# Shaping an antibody Fv against a Streptomyces anti-sigma factor antagonist

Our target is an anti-sigma factor antagonist from Streptomyces: MHPGARAWQTRGTCPGPNRTGERSEDTVTQSHPAQPGPLSTSYTTADGVRVVTLCGDLDHDARNRVGDLLTPPVGDGPARTVADLTGVTFMDSSGINLLIIAYKAAAASEGWVRVAGAQAPVRRVMDMVGLDAIIRCYPTVDQALAG

We start from this antibody Fv, with each chain numbered sequentially: VH: QVQLQQSGADLVRPGASVKLSCTASGFSFENYWMHWVKQRPEQGLEWIGRILDIIDITKYAPKFQDKATLTADTSSNTAYLQLSSLTSEDTAVYYCGRQGYGPSWGQGTTLTVSS VL: DIVMTQSQKLMSTSVGDRVSITCKASQIVDDKVAWYQQKPGQSPKPLIYLASNRHTGVPDRFTGSGSGTDFTLTINNVQSDDLADYFCLQRKPDPFTFGAGTKLELK

The two are predicted to dock like this:
């Protein structure tokens, strides 16, 4: 079975969000029970840096999809990752934990993790919990790549 | 409901060490910076340091580098502040706090160092 | 270490007044300033983060403003329940540092 493993290598653009019935007034008629929309993920590599693009909610349900993308296998040389959060509008403690674990894995190889494009709600969560002390945030992917 | 419960008041002799505790309920504290703060009437609030348990990082104010040790026990959801070589200058109220959401400070522990 | 200066140690006010408590950082701290309220015998209560954002449950009569080095906590329509000590805190570099506090009391 070929699981479509290379579908994740798009050019840093988010697929459109799932069609949801969620409008400005939070209707639930279109939602299946309690499940957030599926998180979309992709990545590219530029000059030895993985650029991981996440679209949707970065929460408990994201753990299985995101963990390996943000923490690449042990390899040769420093793991360097930009997490592109432009398409992320919600992040909870599970999302915070994923980023912390990615940081720890990268630091073990003298690499780094940087965040790009975090929207105001996500930036406030990161500041509130102090994540910006270990993971620096940039307005754009290009700025995160330049460091 | 997020709560931080600190250990009770303690009276200790100069030269001793003490270990103050801060137990979290309503959240898993390992994912948050847990802070310790000292308060004396004349000196105000002084930041001691912080610990992020899940990746075992501690940071200290330089003033407390040789006085304080921050540790955590993930299984009991408890953070600790150890103070060594106690003097009367260590007599204070000590608070723990979670960085982040809402009301996030413990009730404080009064430490009295007296001969 | 960044020094946070609250030049007003004591402010007297009346219910219904508008008061402004100031805090000045010795170096640029951007918007990484928080405000806390402390009543006698209680632990500090968070009011404001990132200079201007209210924590959940904080009444909207509390507002924070400023960036860089100059910060203000404004209390509109002061209530008797607002009589407390108020501290600013910078959170940009370690070590985190507090202002010495401003006591708000009733005339």
């Amino acid at each position: 079975m070929h699981p479509g493993a290379r579908a994740w290598q798009t050019r840093g653009t988010c697929p459109g969000p799932n069609r949801t019935g969620e409008r400005s007034e939070d209707t639930v008629t279109q939602s299946h029970p309690a499940q957030p929309g599926p998180l979309s993920t992709s990545y590219t590599t530029a000059d030895g840096v993985r650029v991981v693009t996440l679209c949707g909610d970065l929460d408990h349900d994201a753990r299985n999809r995101v963990g390996d993308l943000l923490t690449p296998p042990v390899g040769d040389g420093p793991a360097r990752t930009v997490a592109d959060l432009t398409g992320v509008t919600f992040m909870d403690s599970s999302g915070i934990n994923l980023l912390i674990i990615a940081y720890k894995a990268a630091a073990a190889s003298e690499g780094w993790v940087r965040v790009a494009g975090a929207q105001a709600p996500v930036r406030r969560v990161m500041d509130m919990v102090g994540l910006d002390a270990i993971i620096r945030c940039y307005p754009t992917v290009d700025q995160a790549l330049a460091g | 409901q997020v709560q931080l419960q600190q250990s009770g008041a303690d009276l200790v002799r100069p030269g001793a060490s003490v270990k103050l505790s801060c137990t979290a309920s309503g959240f898993s504290f390992e994912n948050y910076w847990m802070h310790w703060v000292k308060q004396r009437p004349e000196q105000g609030l002084e930041w001691i340091g912080r610990i992020l348990d899940i990746i075992d990082i501690t940071k200290y104010a330089p003033k407390f580098q040789d006085k304080a040790t921050l540790t955590a026990d993930t299984s009991s959801n408890t953070a600790y502040l150890q103070l060594s070589s106690l003097t009367s200058e260590d007599t204070a109220v000590y608070y723990c706090g979670r960085q982040g959401y809402g009301p996030s400070w413990g009730q404080g522990t009064t430490l009295t160092v007296s001969s | 270490d960044i020094v946070m200066t609250q030049s007003q140690k004591l402010m007297s006010t009346s219910v219904g007044d508008r008061v402004s408590i100031t805090c000045k950082a010795s170096q640029i701290v951007d918007d990484k300033v928080a405000w806390y309220q402390q009543k006698p015998g209680q632990s500090p209560k968070p009011l404001i983060y990132l200079a201007s954002n209210r924590h959940t449950g904080v009444p909207d009569r509390f507002t924070g403003s400023g960036s860089g080095t100059d910060f203000t906590l404004t209390i509109n329509n002061v209530q008797s329940d607002d009589l407390a000590d108020y501290f600013c805190l910078q959170r940009k570099p370690d070590p985190f540092t507090f202002g010495a506090g401003t006591k708000l009391e009733l005339k």

Every structure and every shift in binding here is a computed prediction that no measurement has confirmed.

## Heavy CDR-H3 and its neighboring loops

We begin with heavy Y101→F, in CDR-H3, where the tyrosine rests against the target's M128. Here's the takeaway for this swap: predicted binding improves, and the variant becomes the incumbent, the best design so far and the one we build on.

The phenylalanine reaches target I96, V125, M128 and V129. Elsewhere, heavy I57 meets target Y103, while heavy N31 leaves target N97. Shedding the hydroxyl probably helps the ring settle among these nonpolar side chains.

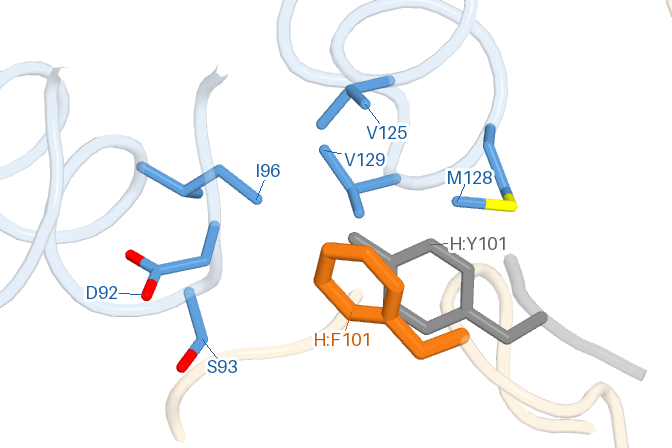
Heavy Y101→F near target I96, V125, M128 and V129, with the old side chain gray, the new one orange and target residues blue. Each close-up shows one of several predicted models, with close polar atoms joined by dashes; the text counts only contacts that most of the models share.

The next step pairs heavy Y32→R, in CDR-H1, with heavy I57→H, in CDR-H2. In the incumbent, the tyrosine has no stable partner, and the isoleucine leans on target Y103. Our model estimates that the pair boosts binding, so both swaps stay.

The arginine lies against target I96 and hydrogen-bonds to N97, while the histidine only grazes Y103. Heavy G100 loses a backbone hydrogen bond to target M128, and light L50 leaves target D127. Arginine's long stem and polar tip may suit this mixed surface, but we cannot credit either swap alone.

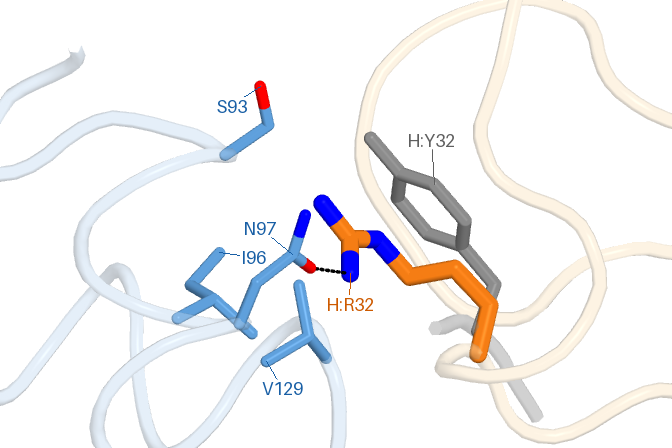
Heavy Y32→R near target S93, I96, N97 and V129, with the old binder overlaid on the new pose.

Now take heavy P103→L, at a CDR-H3 proline with no lasting hold on the target. If the binder undergoes this swap, the complex is predicted to form more readily, and we keep it.

The leucine finds no stable partner either. However, heavy N31 gains hydrogen bonds to the backbone and side chain of target S93 and settles against I96. Heavy R32 loses its bond to target N97, and heavy I55 and Q99 leave target I134 and V129, respectively. The benefit looks indirect: removing a rigid proline may let the loops readjust.

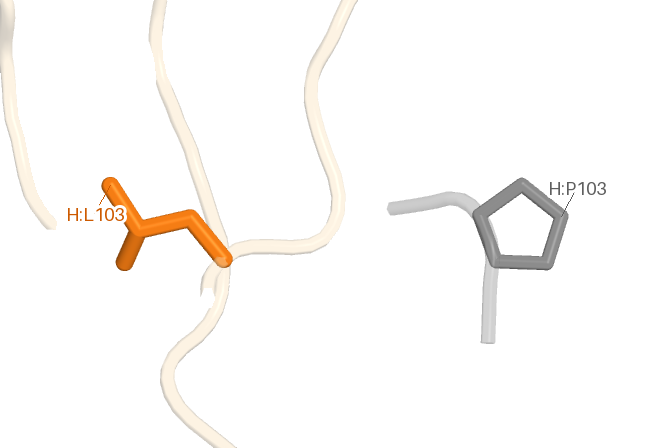
Heavy P103→L, with the old binder overlaid on the new pose and no target residue close enough to draw.

We then combine heavy R32→Q with heavy F101→G. By now the arginine rests on target V129, and the ring on R124, D127 and M128. What this pair does, basically, is sharply reduce predicted binding, so the incumbent stands.

The glutamine holds nothing steadily, and the glycine just brushes target M128. Light Y49 picks up that methionine, but heavy N31 loses its grip on target S93 and I96. A hollow left by the missing ring is a plausible cause, though losing the arginine may matter too.

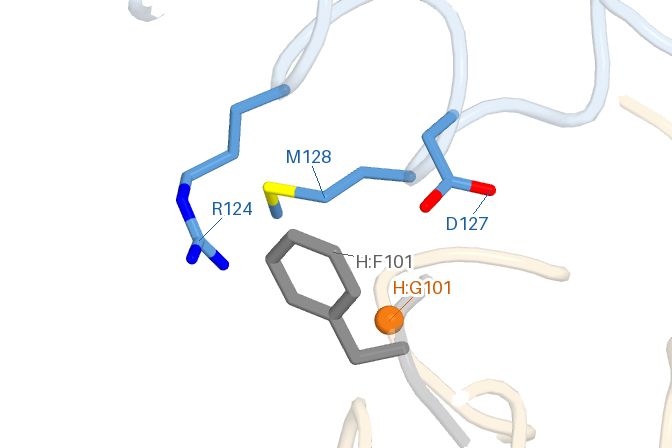
Heavy F101→G beside target R124, D127 and M128.

## Heavy CDR-H1 and the helix it faces

Next comes heavy E30→K, reversing the charge of a glutamate that skims target N97. When it is applied, modelled binding persists about unchanged, and we keep the incumbent. The lysine has no regular contact, which suggests that neither charge contributes much.

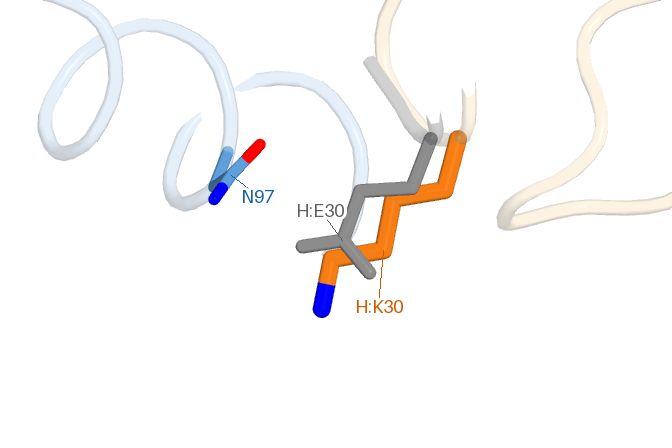
Heavy E30→K beside target N97.

Two positions away, heavy S28→N replaces a serine with no consistent target contact. The takeaway here: predicted binding improves, and we have a new incumbent. The asparagine hydrogen-bonds to target S93. Its extra size may help it meet the helix, although seeing a bond does not prove that the bond causes the gain.

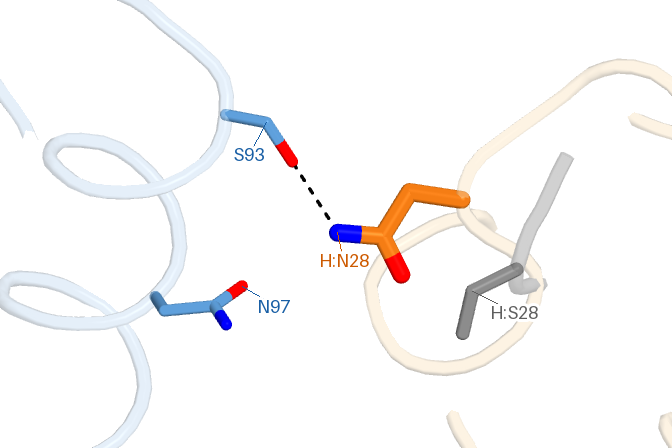
Heavy S28→N near target S93 and N97.

Now consider heavy N31→I. This asparagine hydrogen-bonds to target S93, including its backbone, and to N97, while nestling against I96 and N97. Our model estimates that the swap greatly diminishes binding, so we set it aside.

The isoleucine contacts target I100 instead, and the binder shifts. Heavy I55 gains target I134, but heavy N28, L52 and I54 lose their links to target S93, I100 and N97, respectively. A hydrocarbon cannot replace the amide's hydrogen bonds, which probably help position the loop.

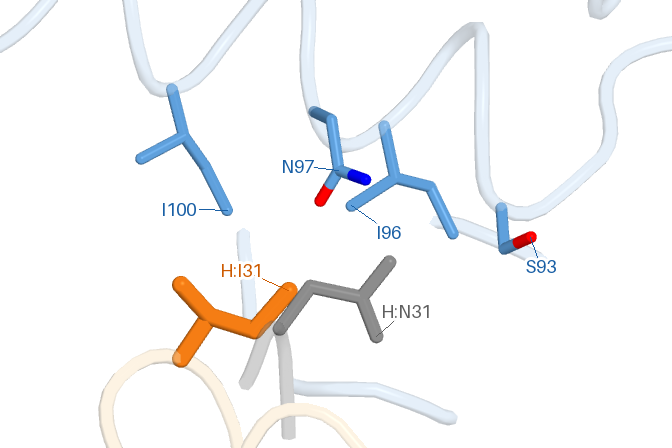
Heavy N31→I among target S93, I96, N97 and I100.

Heavy N31→G removes that same side chain from its place against target S93, I96 and N97. With this swap, the complex is expected to form less readily, and the asparagine stays.

Glycine makes only glancing contact with target I96, N97, I100 and V129. Heavy N28 again loses its bond to target S93, and heavy I54 leaves target I101. The penalty is smaller than with isoleucine, perhaps because glycine drops the amide without adding awkward bulk.

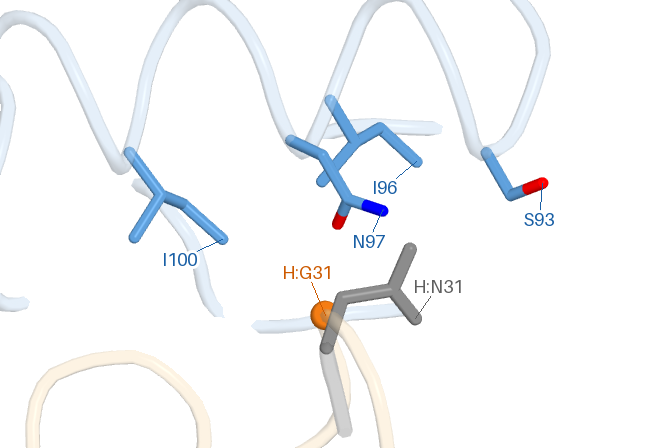
Heavy N31→G among target S93, I96, N97 and I100.

We revisit heavy E30→K, now that the incumbent's glutamate hydrogen-bonds to target N97. What it does, basically, is leave predicted binding about as it was, so we retain the glutamate. The lysine merely grazes N97. That bond appears dispensable, possibly because heavy N31 also engages the same residue.

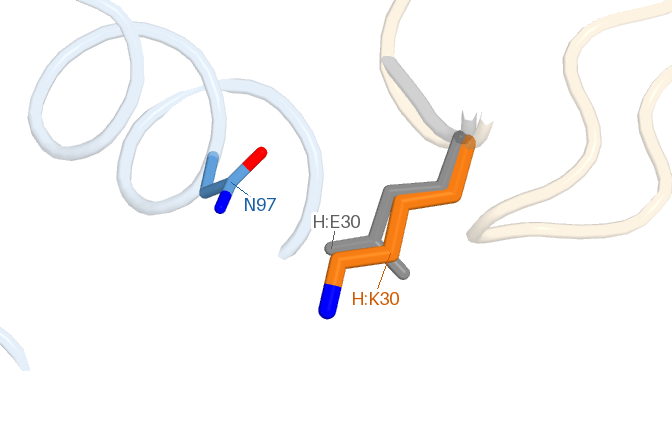
Heavy E30→K next to target N97.

## The light chain's side of the interface

Light H55→N changes a CDR-L2 histidine with no steady partner on the target. With it applied, computed binding stays much the same, and so does our choice of incumbent. The asparagine is equally unengaged, so there is probably little here for the target to sense.

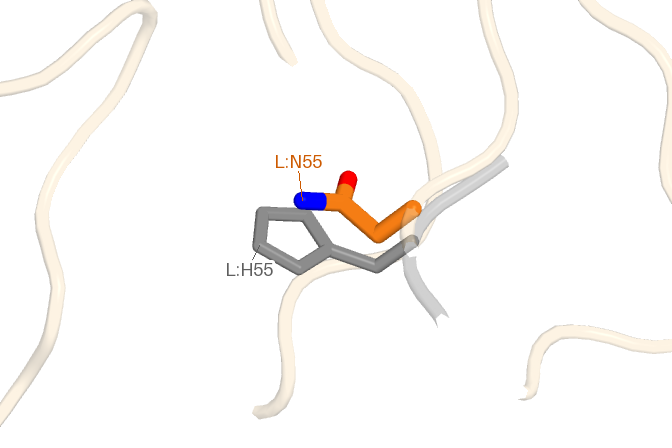
Light H55→N, with no target residue near enough to show.

In CDR-L3 we try light R91→Q. The arginine forms a salt bridge with target D127 and hydrogen-bonds to the backbone of D127 and M128. Here's the takeaway: predicted binding holds steady, and the swap is not carried forward.

The glutamine keeps none of those contacts, and light K32 loses its own salt bridge to target D127. The contacts don't explain this tolerance, though charged pairs often gain little over being solvated by water.

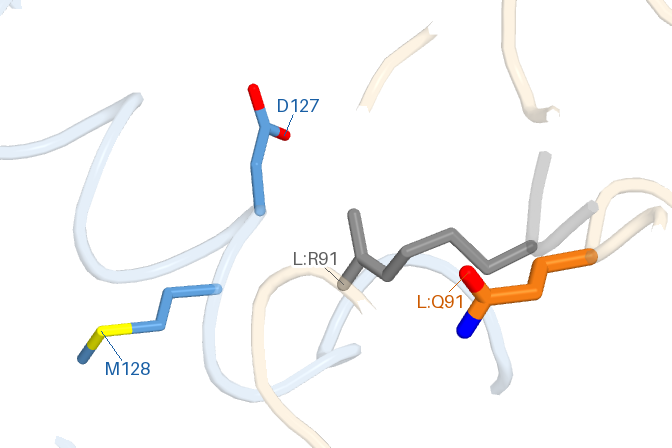
Light R91→Q beside target D127 and M128.

## Across the heavy chain's binding face

Heavy D53→P replaces a CDR-H2 aspartate that makes no sustained target contact. Our model estimates that this boosts binding, and the proline joins the incumbent. It makes no sustained contact either, so the cause is unclear. One possibility is that it stiffens the loop carrying heavy L52, I54 and I55.

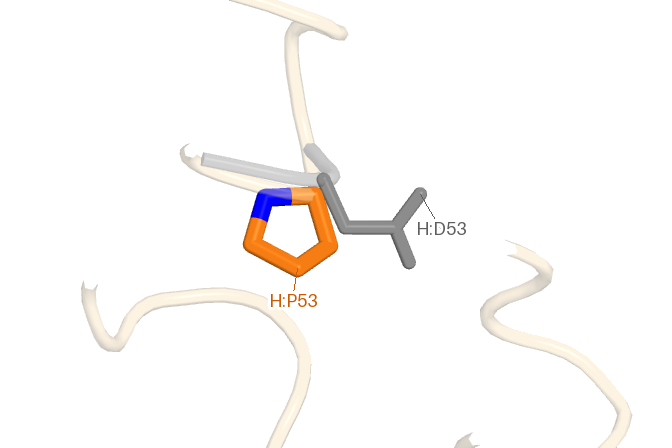
Heavy D53→P, with no target residue within drawing range.

Back in CDR-H1, heavy N28→V exchanges the asparagine that hydrogen-bonds to target S93. After this swap, the complex is predicted to form about as readily, and the incumbent remains. Valine only brushes S93, so the hydrogen bond alone is unlikely to explain asparagine's advantage over serine. A little more bulk, or a change in loop shape, might serve.

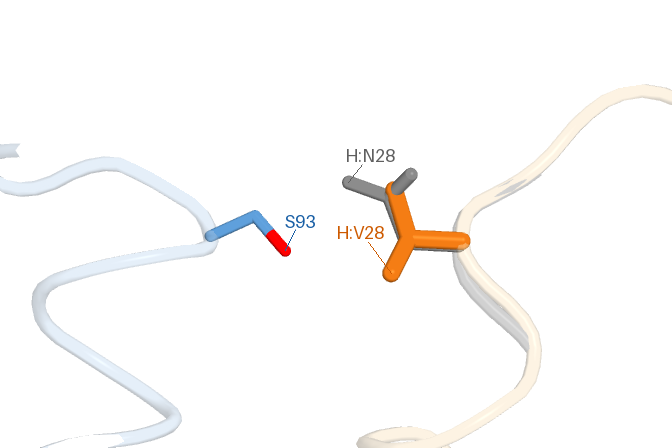
Heavy N28→V beside target S93.

Heavy R50→H alters a CDR-H2 arginine in faint contact with target A133. Basically, this leaves modelled binding where it was, and we do not adopt it. Histidine touches A133 just as lightly, suggesting that this position carries little load.

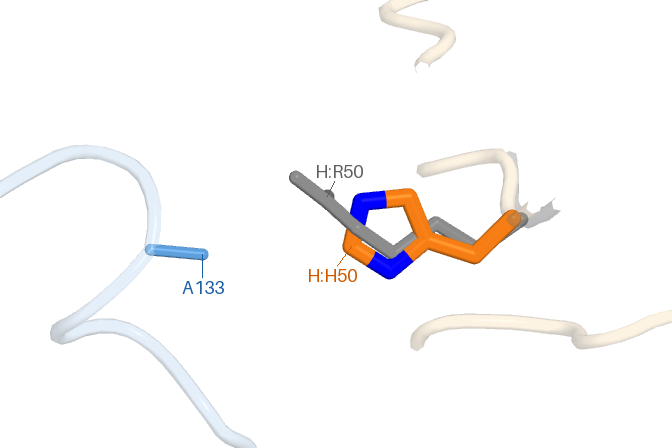
Heavy R50→H near target A133.

Heavy F101→W enlarges the ring lying on target R124, D127 and M128. When we apply it, binding is expected to persist essentially unchanged, so phenylalanine stays. Tryptophan covers the same three residues. The site apparently has room for a larger ring but offers it nothing extra.

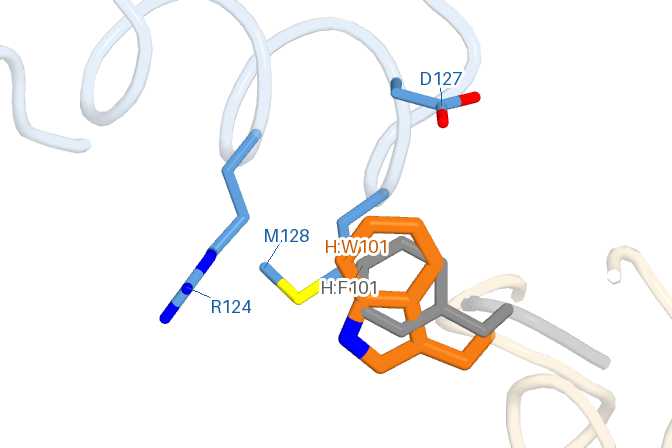
Heavy F101→W against target R124, D127 and M128.

With heavy N31→T, another polar residue replaces the asparagine that bonds to target S93 and N97 and rests on I96. The takeaway for this step: predicted binding deteriorates, and the incumbent holds.

Threonine sits against target N97 and I100 without those hydrogen bonds, and heavy I54 loses target N97. Polarity alone seems insufficient, as the short, branched side chain probably lacks the amide's reach and geometry.

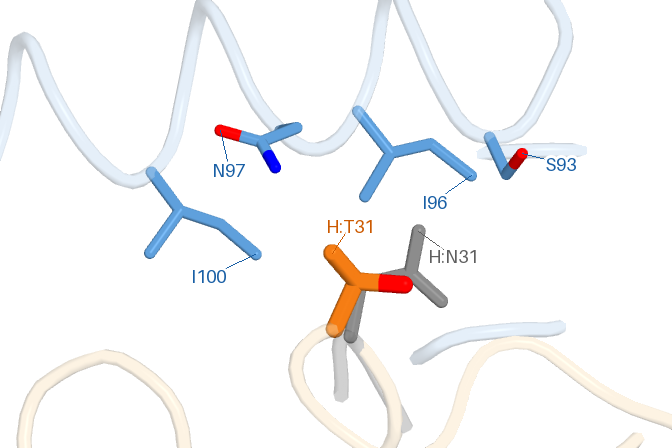
Heavy N31→T among target S93, I96, N97 and I100.

## The interface as a whole

The best design carries heavy S28→N, Y32→R, D53→P, I57→H, Y101→F and P103→L. It is predicted to bind far better than the start, with a confidently modelled interface.

Here is its sequence: VH: QVQLQQSGADLVRPGASVKLSCTASGFNFENRWMHWVKQRPEQGLEWIGRILPIIDHTKYAPKFQDKATLTADTSSNTAYLQLSSLTSEDTAVYYCGRQGFGLSWGQGTTLTVSS VL: DIVMTQSQKLMSTSVGDRVSITCKASQIVDDKVAWYQQKPGQSPKPLIYLASNRHTGVPDRFTGSGSGTDFTLTINNVQSDDLADYFCLQRKPDPFTFGAGTKLELK

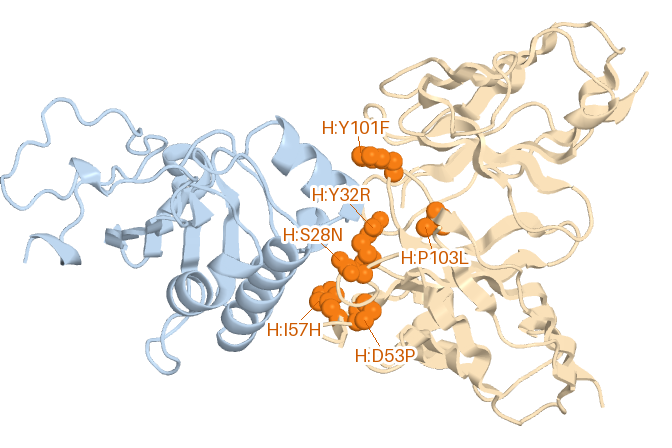
The final complex, with the target pale blue, the binder pale orange and side chains changed from the start as orange spheres.

So what does this target want? The predictions most clearly favor asparagine at heavy 31, bonding to target S93 and N97. At heavy 101 they favor a largely nonpolar aromatic ring against target M128, with phenylalanine ahead of tyrosine and level with tryptophan.

Around these, nonpolar heavy L52, I54 and I55 cover the target helix near I100, and heavy W33 engages target G130, A133 and I134, although no step tests these positions. The predictions also favor heavy R32 and H57 as a pair, and heavy P53 and L103, probably through loop shape.

They are indifferent to the swaps tried at heavy 30 and 50 and light 55 and 91, and they accept asparagine or valine at heavy 28. What they advise against is giving up the amide at heavy 31, or stripping out the ring at heavy 101 together with the arginine at heavy 32.